Designing a nanobody against an archaeal PIN domain protein

The target is a PIN domain-containing protein from Archaea, and the sequence shown may be just one domain of it. The binder is a nanobody of 115 residues.

Target sequence: MIAIDASALACFLLKEEGWREVGEALKEGALSPDLVLKEVSNAILKRFRRGEMSKEEVDAALQALSALTGRALKVEEETKYVEEAIKVAMDRGLTVFDAVYIVFSKGKNLRLMTADDRQAKAASEEGVEVRLIQAKR

Starting nanobody: QVQLVESGGGLVQAGGSLRLSCAASGFNLLDYIVAWYRQAPGKEREWVAAIVPVLDLSKYADSVKGRFTISRDNAKNTVYLQMNSLKPEDTAVYYCYVYGRGTYWGQGTQVTVSA

Computed backbone of the complex, before any changes:
């Protein structure tokens, strides 16, 4: 069981470098704040607007996200982590969004899987064990 | 060369069943998201079902939920759509769609459900 952020989840859905490692973690079960659904959806939308994905590619990625949610990926309401996340964000110079994943991972006593080097560094500084996926964006 | 071949369409009476196949060559379907779409005459193409083969997880449009089942056979590099309790409104050309490090469409297979 591992916590996962939007960068790693997007890596799987978009089949970017390292996606198979994320797939193995999803087979074992992953947890995340429900914020992850909005962030991944927004990342996909940005690619579409840049002309990097067709409408069908967006639809396929979002249907895959829907298929794994509630099964391979379990989500929890982010709202109960926001107050602690604000404190961590202030202390570490993070966005509240990034801090929520760290606080969530810490509260669950789980490693955090991420494809973002800055997220990995910040999580380690907060005492969260990290699984960094080497994916290019 | 990459190919997707749909088969299994045909004419069936309402309440009947058909099984569609989408066979891939030139790539491994496990590495992709696989979906079925359909397009009835004069309508926009609509999503029907999807599978994430590496996770063996599937999702269905509300209109087919409980009647259609998507599945896979890795040894044959094939995805199936089992269509049960067919209705006239299921009449359409059914397309296999594959998304991953590239995207591919099949040519489609006609399904006609008579009253």
């Amino acid at each position: 069981m591992i916590a996962i952020d939007a960068s790693a989840l997007a890596c799987f859905l978009l089949k970017e470098e390292g996606w198979r490692e994320v797939g193995e973690a999803l087979k074992e079960g992953a947890l995340s704040p429900d914020l992850v659904l909005k962030e991944v959806s927004n990342a996909i939308l940005k690619r579409f607007r840049r002309g990097e994905m067709s409408k069908e590619e967006v639809d396929a990625a979002l249907q895959a996200l829907s298929a794994l949610t509630g099964r391979a990926l379990k989500v929890e309401e982010e709202t109960k982590y926001v107050e602690e996340a604000i404190k961590v964000a202030m202390d570490r110079g993070l966005t509240v969004f990034d801090a929520v994943y760290i606080v969530f991972s810490k509260g669950k006593n789980l490693r955090l899987m991420t494809a973002d080097d800055r997220q990995a560094k910040a999580a380690s500084e907060e005492g969260v064990e990290v699984r960094l996926i080497q994916a290019k964006r | 060369q990459v190919q997707l071949v749909e088969s299994g369409g045909g004419l069936v009476q309402a309440g009947g069943s058909l099984r569609l196949s989408c066979a891939a060559s030139g790539f491994n379907l496990l590495d992709y998201i696989v979906a079925w779409y359909r397009q009835a005459p004069g309508k926009e193409r609509e999503w029907v079902a999807a599978i994430v083969p590496v996770l063996d997880l599937s999702k269905y449009a509300d209109s087919v939920k409980g009647r259609f089942t998507i599945s896979r056979d890795n040894a044959k590099n094939t995805v199936y759509l089992q269509m049960n309790s067919l209705k006239p409104e299921d009449t359409a050309v059914y397309y296999c769609y594959v998304y991953g490090r590239g995207t591919y469409w099949g040519q489609g297979t006609q399904v006609t459900v008579s009253a």

The site is mostly helical. It combines nonpolar target residues, including Phe12, Trp19, Leu26, Ala64 and Leu68, with polar ones such as Arg20, Glu57, Gln63 and Arg71. Numbering runs sequentially along each chain, without an antibody scheme.

Every structure here, and every gain, loss or tie, is computed rather than measured. All mutations are in the nanobody, and each design is made from the best so far, called the parent.

1. Problem: In CDR2, the backbone of Ser58 hydrogen-bonds to target Arg71. Is Ser58Thr predicted to strengthen, weaken or preserve binding? Solution: It strengthens binding, by this estimate, and is carried forward. The backbone bond persists. Binder Tyr32 gains contact with target Lys15, and binder Pro53 and Val54 with target Trp19, while Val54 leaves target Phe12 and binder Tyr97 loses a hydrogen bond. Nothing at position 58 itself explains the gain.

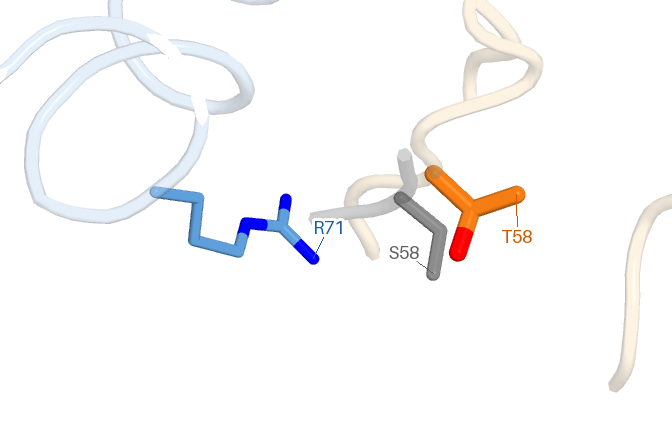
Ser58Thr beside target Arg71, with the old side chain gray, the new one orange and target residues blue. In every panel, a dashed line is a polar contact in that particular model; the description keeps to bonds found in a majority of the models.

2. Problem: In CDR3, Gly100 grazes target Glu57, and the backbone of Gly102 hydrogen-bonds to it. How does Gly100Ser + Gly102Phe stack up against the parent on predicted binding? Solution: Far behind, with no reliable bound structure. The loop may need glycine's flexibility or small size, though the two mutations cannot be separated.

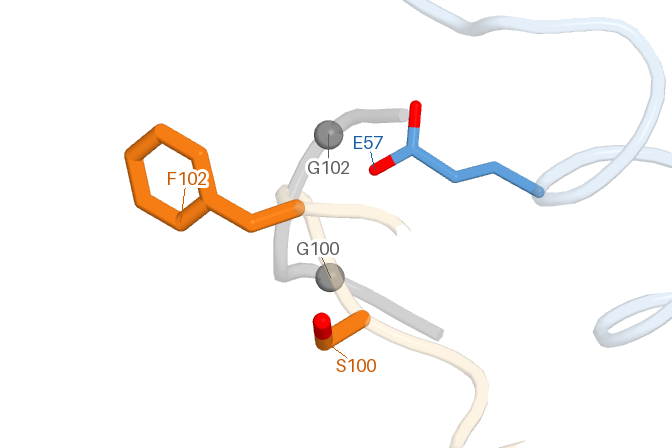
Gly100Ser + Gly102Phe with target Glu57.

3. Problem: Tyr32 in CDR1 rests on target Lys15, and Val54 in CDR2 on target Trp19, Gly23, Glu24 and Lys27. Does Tyr32His + Val54Lys weaken or strengthen the modelled association? Solution: It weakens it greatly, leaving the placement uncertain. A lysine may sit poorly so close to target Lys27, but the histidine could also be responsible.

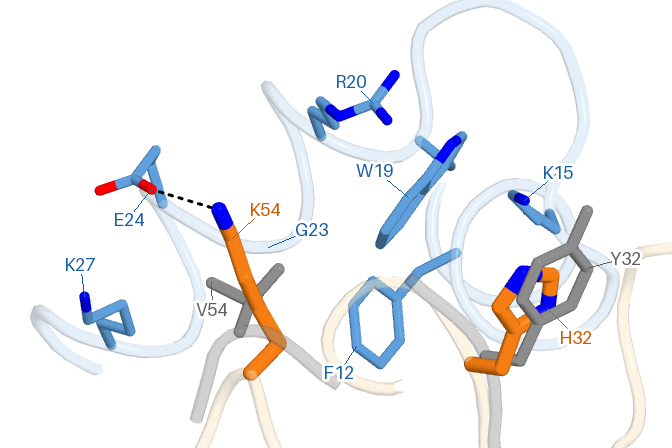
Tyr32His + Val54Lys with target Lys15, Trp19, Gly23, Glu24 and Lys27.

4. Problem: Thr103 in CDR3 has no consistent contact with the target. Should Thr103Ser be expected to strengthen, weaken or preserve binding? Solution: It is predicted to strengthen binding, and this becomes the parent. Ser103 lies against target Glu57 and hydrogen-bonds to it, while binder Tyr32 slips off target Lys15. Without the methyl group, the hydroxyl may reach the carboxylate more easily.

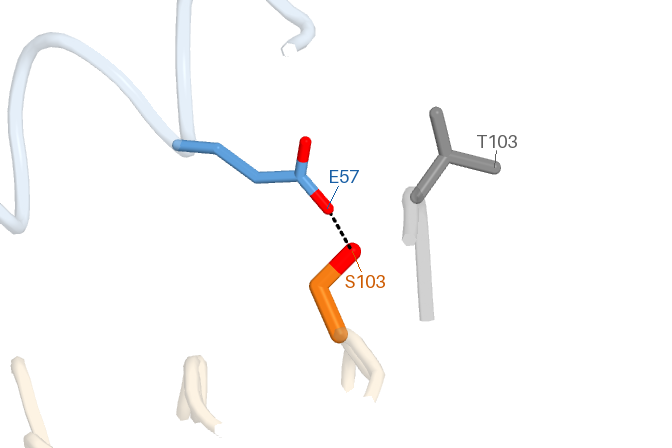
Thr103Ser with target Glu57.

5. Problem: Leu55 in CDR2 nestles among target Phe12, Leu26, Lys27 and Leu68. Tyr97 in CDR3 lies on target Glu56 and hydrogen-bonds to the backbone of Glu57. Where does Leu55Ile + Tyr97Asp stand on predicted binding? Solution: Far behind the parent, without a dependable pose. Isoleucine's early branch may fit the hydrophobic patch poorly, or the two glutamates may repel the aspartate.

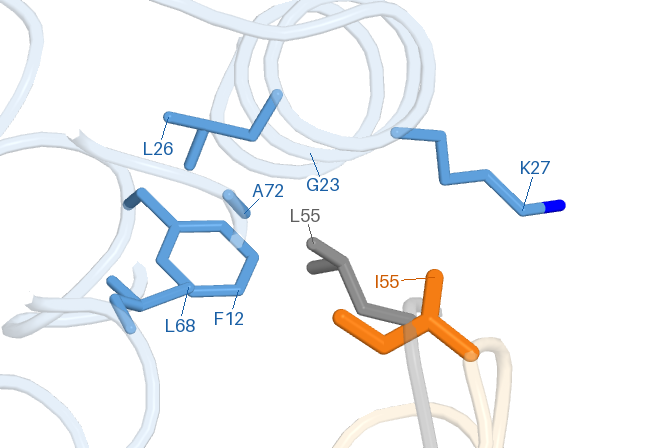
Leu55Ile with target Phe12, Leu26, Lys27 and Leu68.

6. Problem: Leu57 in CDR2 covers target Ala67, Leu68 and Arg71, and Gly100 now brushes target Lys15. Does Leu57Val + Gly100Leu loosen or tighten the computed association? Solution: It loosens it sharply, and no convincing complex emerges. Valine may be too short to cover that surface, or leucine too bulky for CDR3.

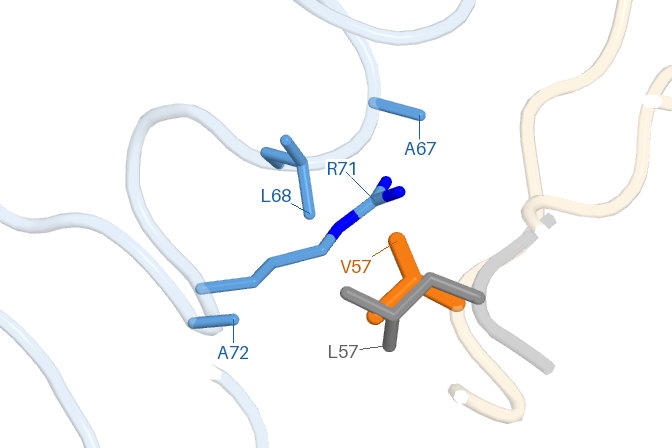
Leu57Val with target Ala67, Leu68, Arg71 and Ala72.

7. Problem: Gly100 is only just in reach of target Lys15, while Ser103 hydrogen-bonds to target Glu57. What is the estimate for Gly100Ser + Ser103Asp: stronger, weaker or preserved binding? Solution: Weaker, by this estimate. Ser100 merely grazes target Glu57. Asp103 hydrogen-bonds to target Ser54 but brings its negative charge close to Glu57, a plausible cost, although it is not tested alone.

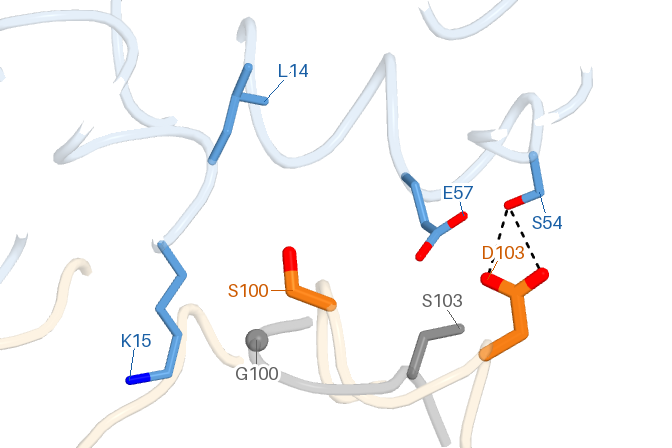
Gly100Ser + Ser103Asp with target Lys15, Ser54 and Glu57.

8. Problem: Val54 touches target Trp19, Gly23 and Glu24, and Thr58 holds the backbone bond to target Arg71. How does Val54Ile + Thr58Ser compare with the parent on predicted binding? Solution: Ahead, so both mutations stay, undoing design 1. Ser58 keeps the bond, Ile54 packs against target Phe12 and Trp19, and binder Ile33 picks up target Lys15. The larger hydrophobic side chain probably suits the two aromatic rings, though the pair shares the credit.

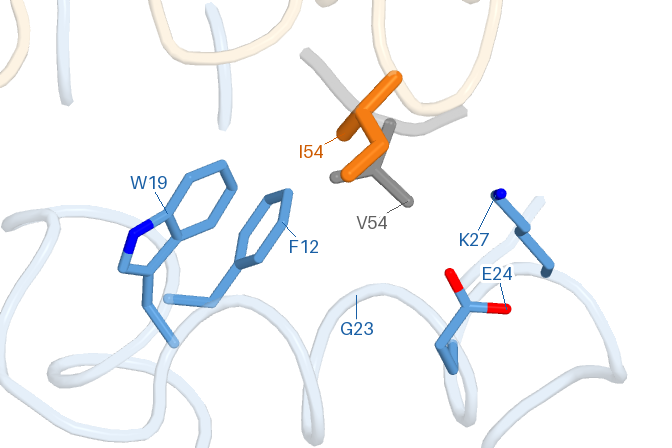
Val54Ile with target Phe12, Trp19, Gly23 and Glu24.

9. Problem: Tyr32 skims target Lys15, and Tyr99 in CDR3 spans target Met53, Glu57 and Ala60. Does Tyr32Thr + Tyr99Arg weaken or strengthen the modelled association? Solution: It weakens it. Thr32 remains marginal, while Arg99 turns to target Leu14 and hydrogen-bonds to its backbone. Binder Tyr37 gains hydrogen bonds, but binder Ile33, Leu57 and Tyr97 each lose a contact. Giving up the ring's broad packing may outweigh the new bonds.

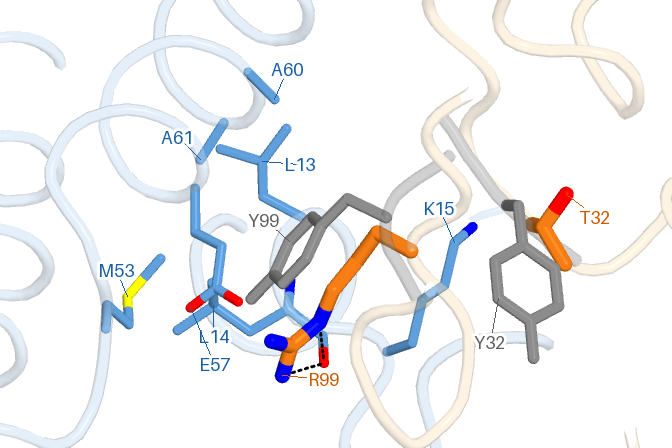
Tyr32Thr + Tyr99Arg with target Leu14, Lys15, Met53, Glu57 and Ala60.

10. Problem: Ile33 in CDR1 sits against target Lys15, Ala60 and Ala64. Is Ile33Val expected to strengthen, weaken or preserve binding? Solution: It weakens binding greatly, by this estimate. Val33 retains only target Ala64, and binder Leu57 loses target Ala67. The shorter side chain seems to leave this parent underpacked, though that may not explain so large a drop.

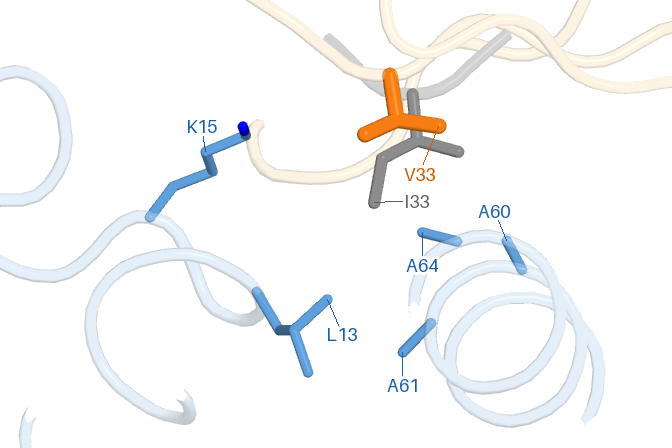
Ile33Val with target Lys15, Ala60 and Ala64.

11. Problem: Ile33 again starts on target Lys15, Ala60 and Ala64, while Pro53 in CDR2 makes no lasting contact. How does Ile33Val + Pro53Val stack up on predicted binding? Solution: Ahead of the parent, which it replaces. Val33 hardly reaches the target and Val53 has no stable contact. However, binder Tyr37 and Trp47 now hydrogen-bond to target Gln63, and binder Ala50 packs against it. Comparison with design 10 shows that Pro53Val makes the difference when Val33 is present, perhaps by letting the backbone settle differently. Pro53Val alone is untested.

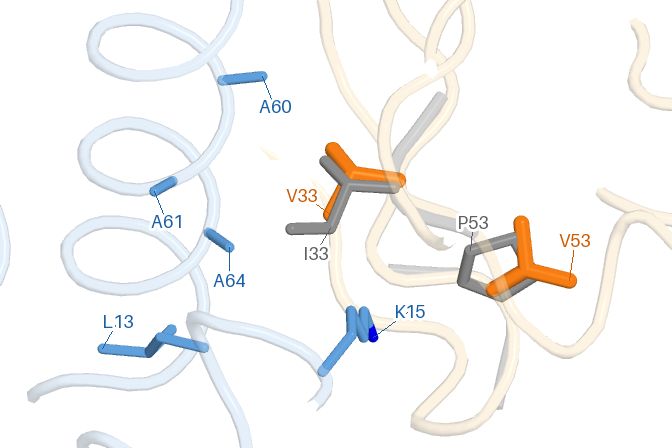
Ile33Val + Pro53Val with target Lys15, Ala60 and Ala64.

12. Problem: Tyr99 now hydrogen-bonds to the backbone of target Leu13 and covers target Met53, Glu57, Ala60 and Ala61. Does Tyr99Leu weaken or strengthen the predicted association? Solution: It weakens it substantially. Leu99 keeps the last three contacts but loses Met53 and the hydrogen bond. The binder's contacts with target Gln63 also vanish, despite some gains elsewhere. Tyrosine's ring and hydroxyl together appear to hold this arrangement in place.

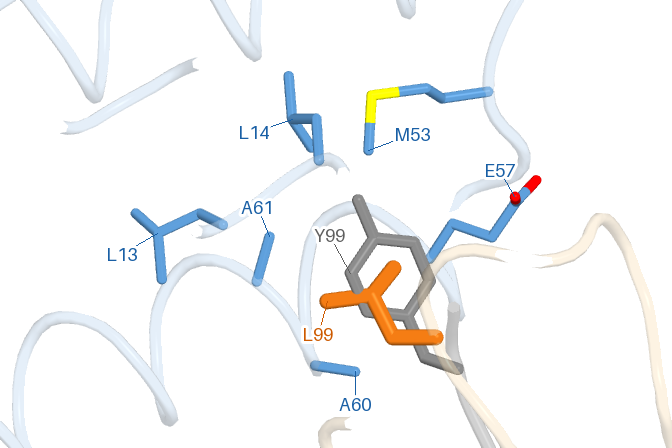
Tyr99Leu with target Leu13, Met53, Glu57, Ala60 and Ala61.

13. Problem: Val52 in CDR2 meets target Phe12 and Ala64, and Leu55 fills the patch of target Phe12, Leu26, Lys27 and Leu68. Would Val52Trp + Leu55Met be estimated to strengthen, weaken or preserve binding? Solution: The prediction is far weaker binding, with no trustworthy pose. Tryptophan may overcrowd a space that suits valine, or methionine may lack leucine's fit.

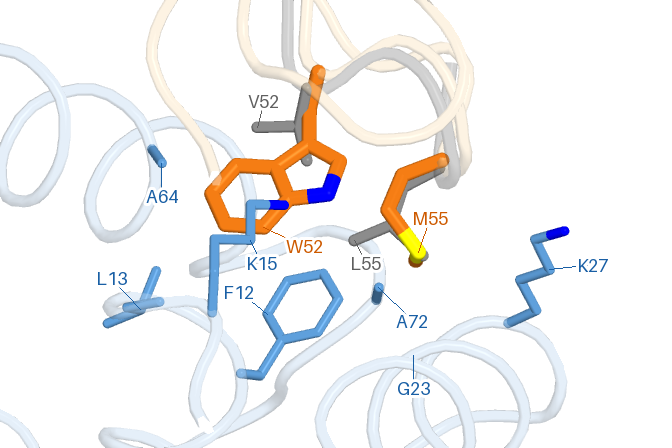
Val52Trp + Leu55Met with target Phe12, Lys27 and Ala64.

14. Problem: Val52 contacts target Phe12 and Ala64, while Leu57 now lies along target Leu68, Arg71 and Ala72. Where does Val52Asp + Leu57Val fall on computed binding? Solution: Far behind the parent, with its placement unresolved. Burying a carboxylate against nonpolar residues is probably costly. Leu57Val also features in the large loss in design 6, but neither design isolates it.

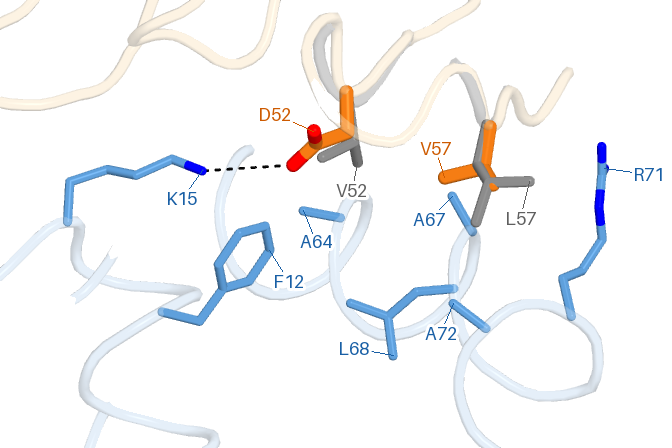
Val52Asp + Leu57Val with target Phe12, Ala64, Leu68, Arg71 and Ala72.

15. Problem: Leu57 rests on target Leu68, Arg71 and Ala72. Does Leu57Met weaken or strengthen the modelled association? Solution: It does neither appreciably, and the parent stays. Met57 touches the same residues, suggesting that hydrophobic reach matters more here than leucine's exact shape.

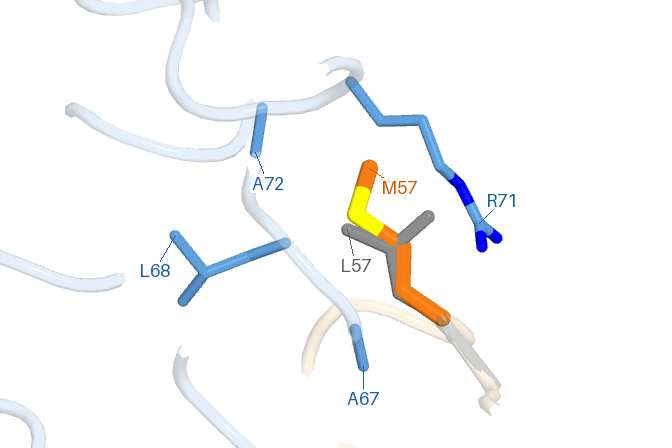
Leu57Met with target Leu68, Arg71 and Ala72.

16. Problem: Asp31 in CDR1 leans on target Trp19 and forms a salt bridge with target Arg20. Is Asp31Arg predicted to strengthen, weaken or preserve binding? Solution: It weakens binding severely, by this estimate, and no reliable pose remains. Reversing the charge probably turns attraction to Arg20 into repulsion.

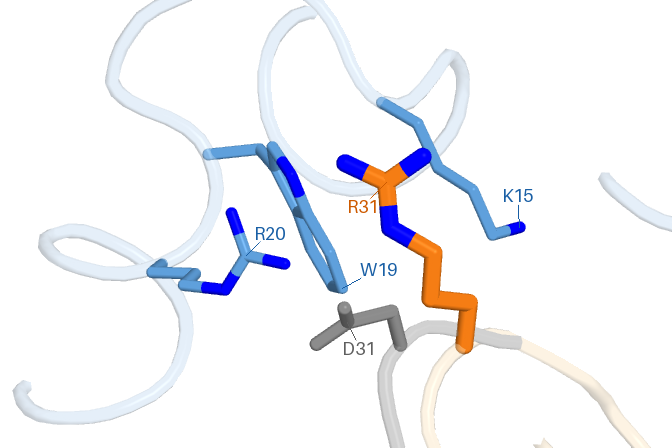
Asp31Arg with target Lys15, Trp19 and Arg20.

The best overall is design 11, which differs from the start by Ile33Val + Pro53Val + Val54Ile + Thr103Ser. Its predicted binding is far better than the starting nanobody's, and its interface is modelled with confidence.

Final nanobody: QVQLVESGGGLVQAGGSLRLSCAASGFNLLDYVVAWYRQAPGKEREWVAAIVVILDLSKYADSVKGRFTISRDNAKNTVYLQMNSLKPEDTAVYYCYVYGRGSYWGQGTQVTVSA

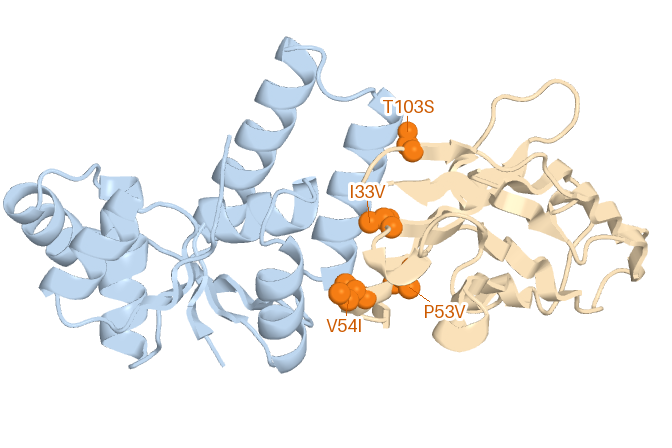
The final complex, with the target pale blue, the binder pale orange and side chains that differ from the start as orange spheres.

For this target, the predictions favor a hydrophobic CDR2. Binder Val52, Ile54 and Leu55 gather around target Phe12, and leucine or methionine at binder position 57 covers target Leu68, Arg71 and Ala72. Polar contacts surround this core: binder Asp31 pairs with target Arg20, binder Tyr99 with the backbone of target Leu13, and binder Ser103 with target Glu57. Binder Tyr37 and Trp47 engage target Gln63, and valine at binder position 33 is favored only alongside Val53.

The predictions argue against arginine at binder position 31 and leucine at 99. On the less certain evidence of paired mutations, they also disfavor charge at 52 or 54, tryptophan at 52, substitutes for Leu55, valine at 57, arginine at 99, aspartate at 97 or 103, and replacing the CDR3 glycines.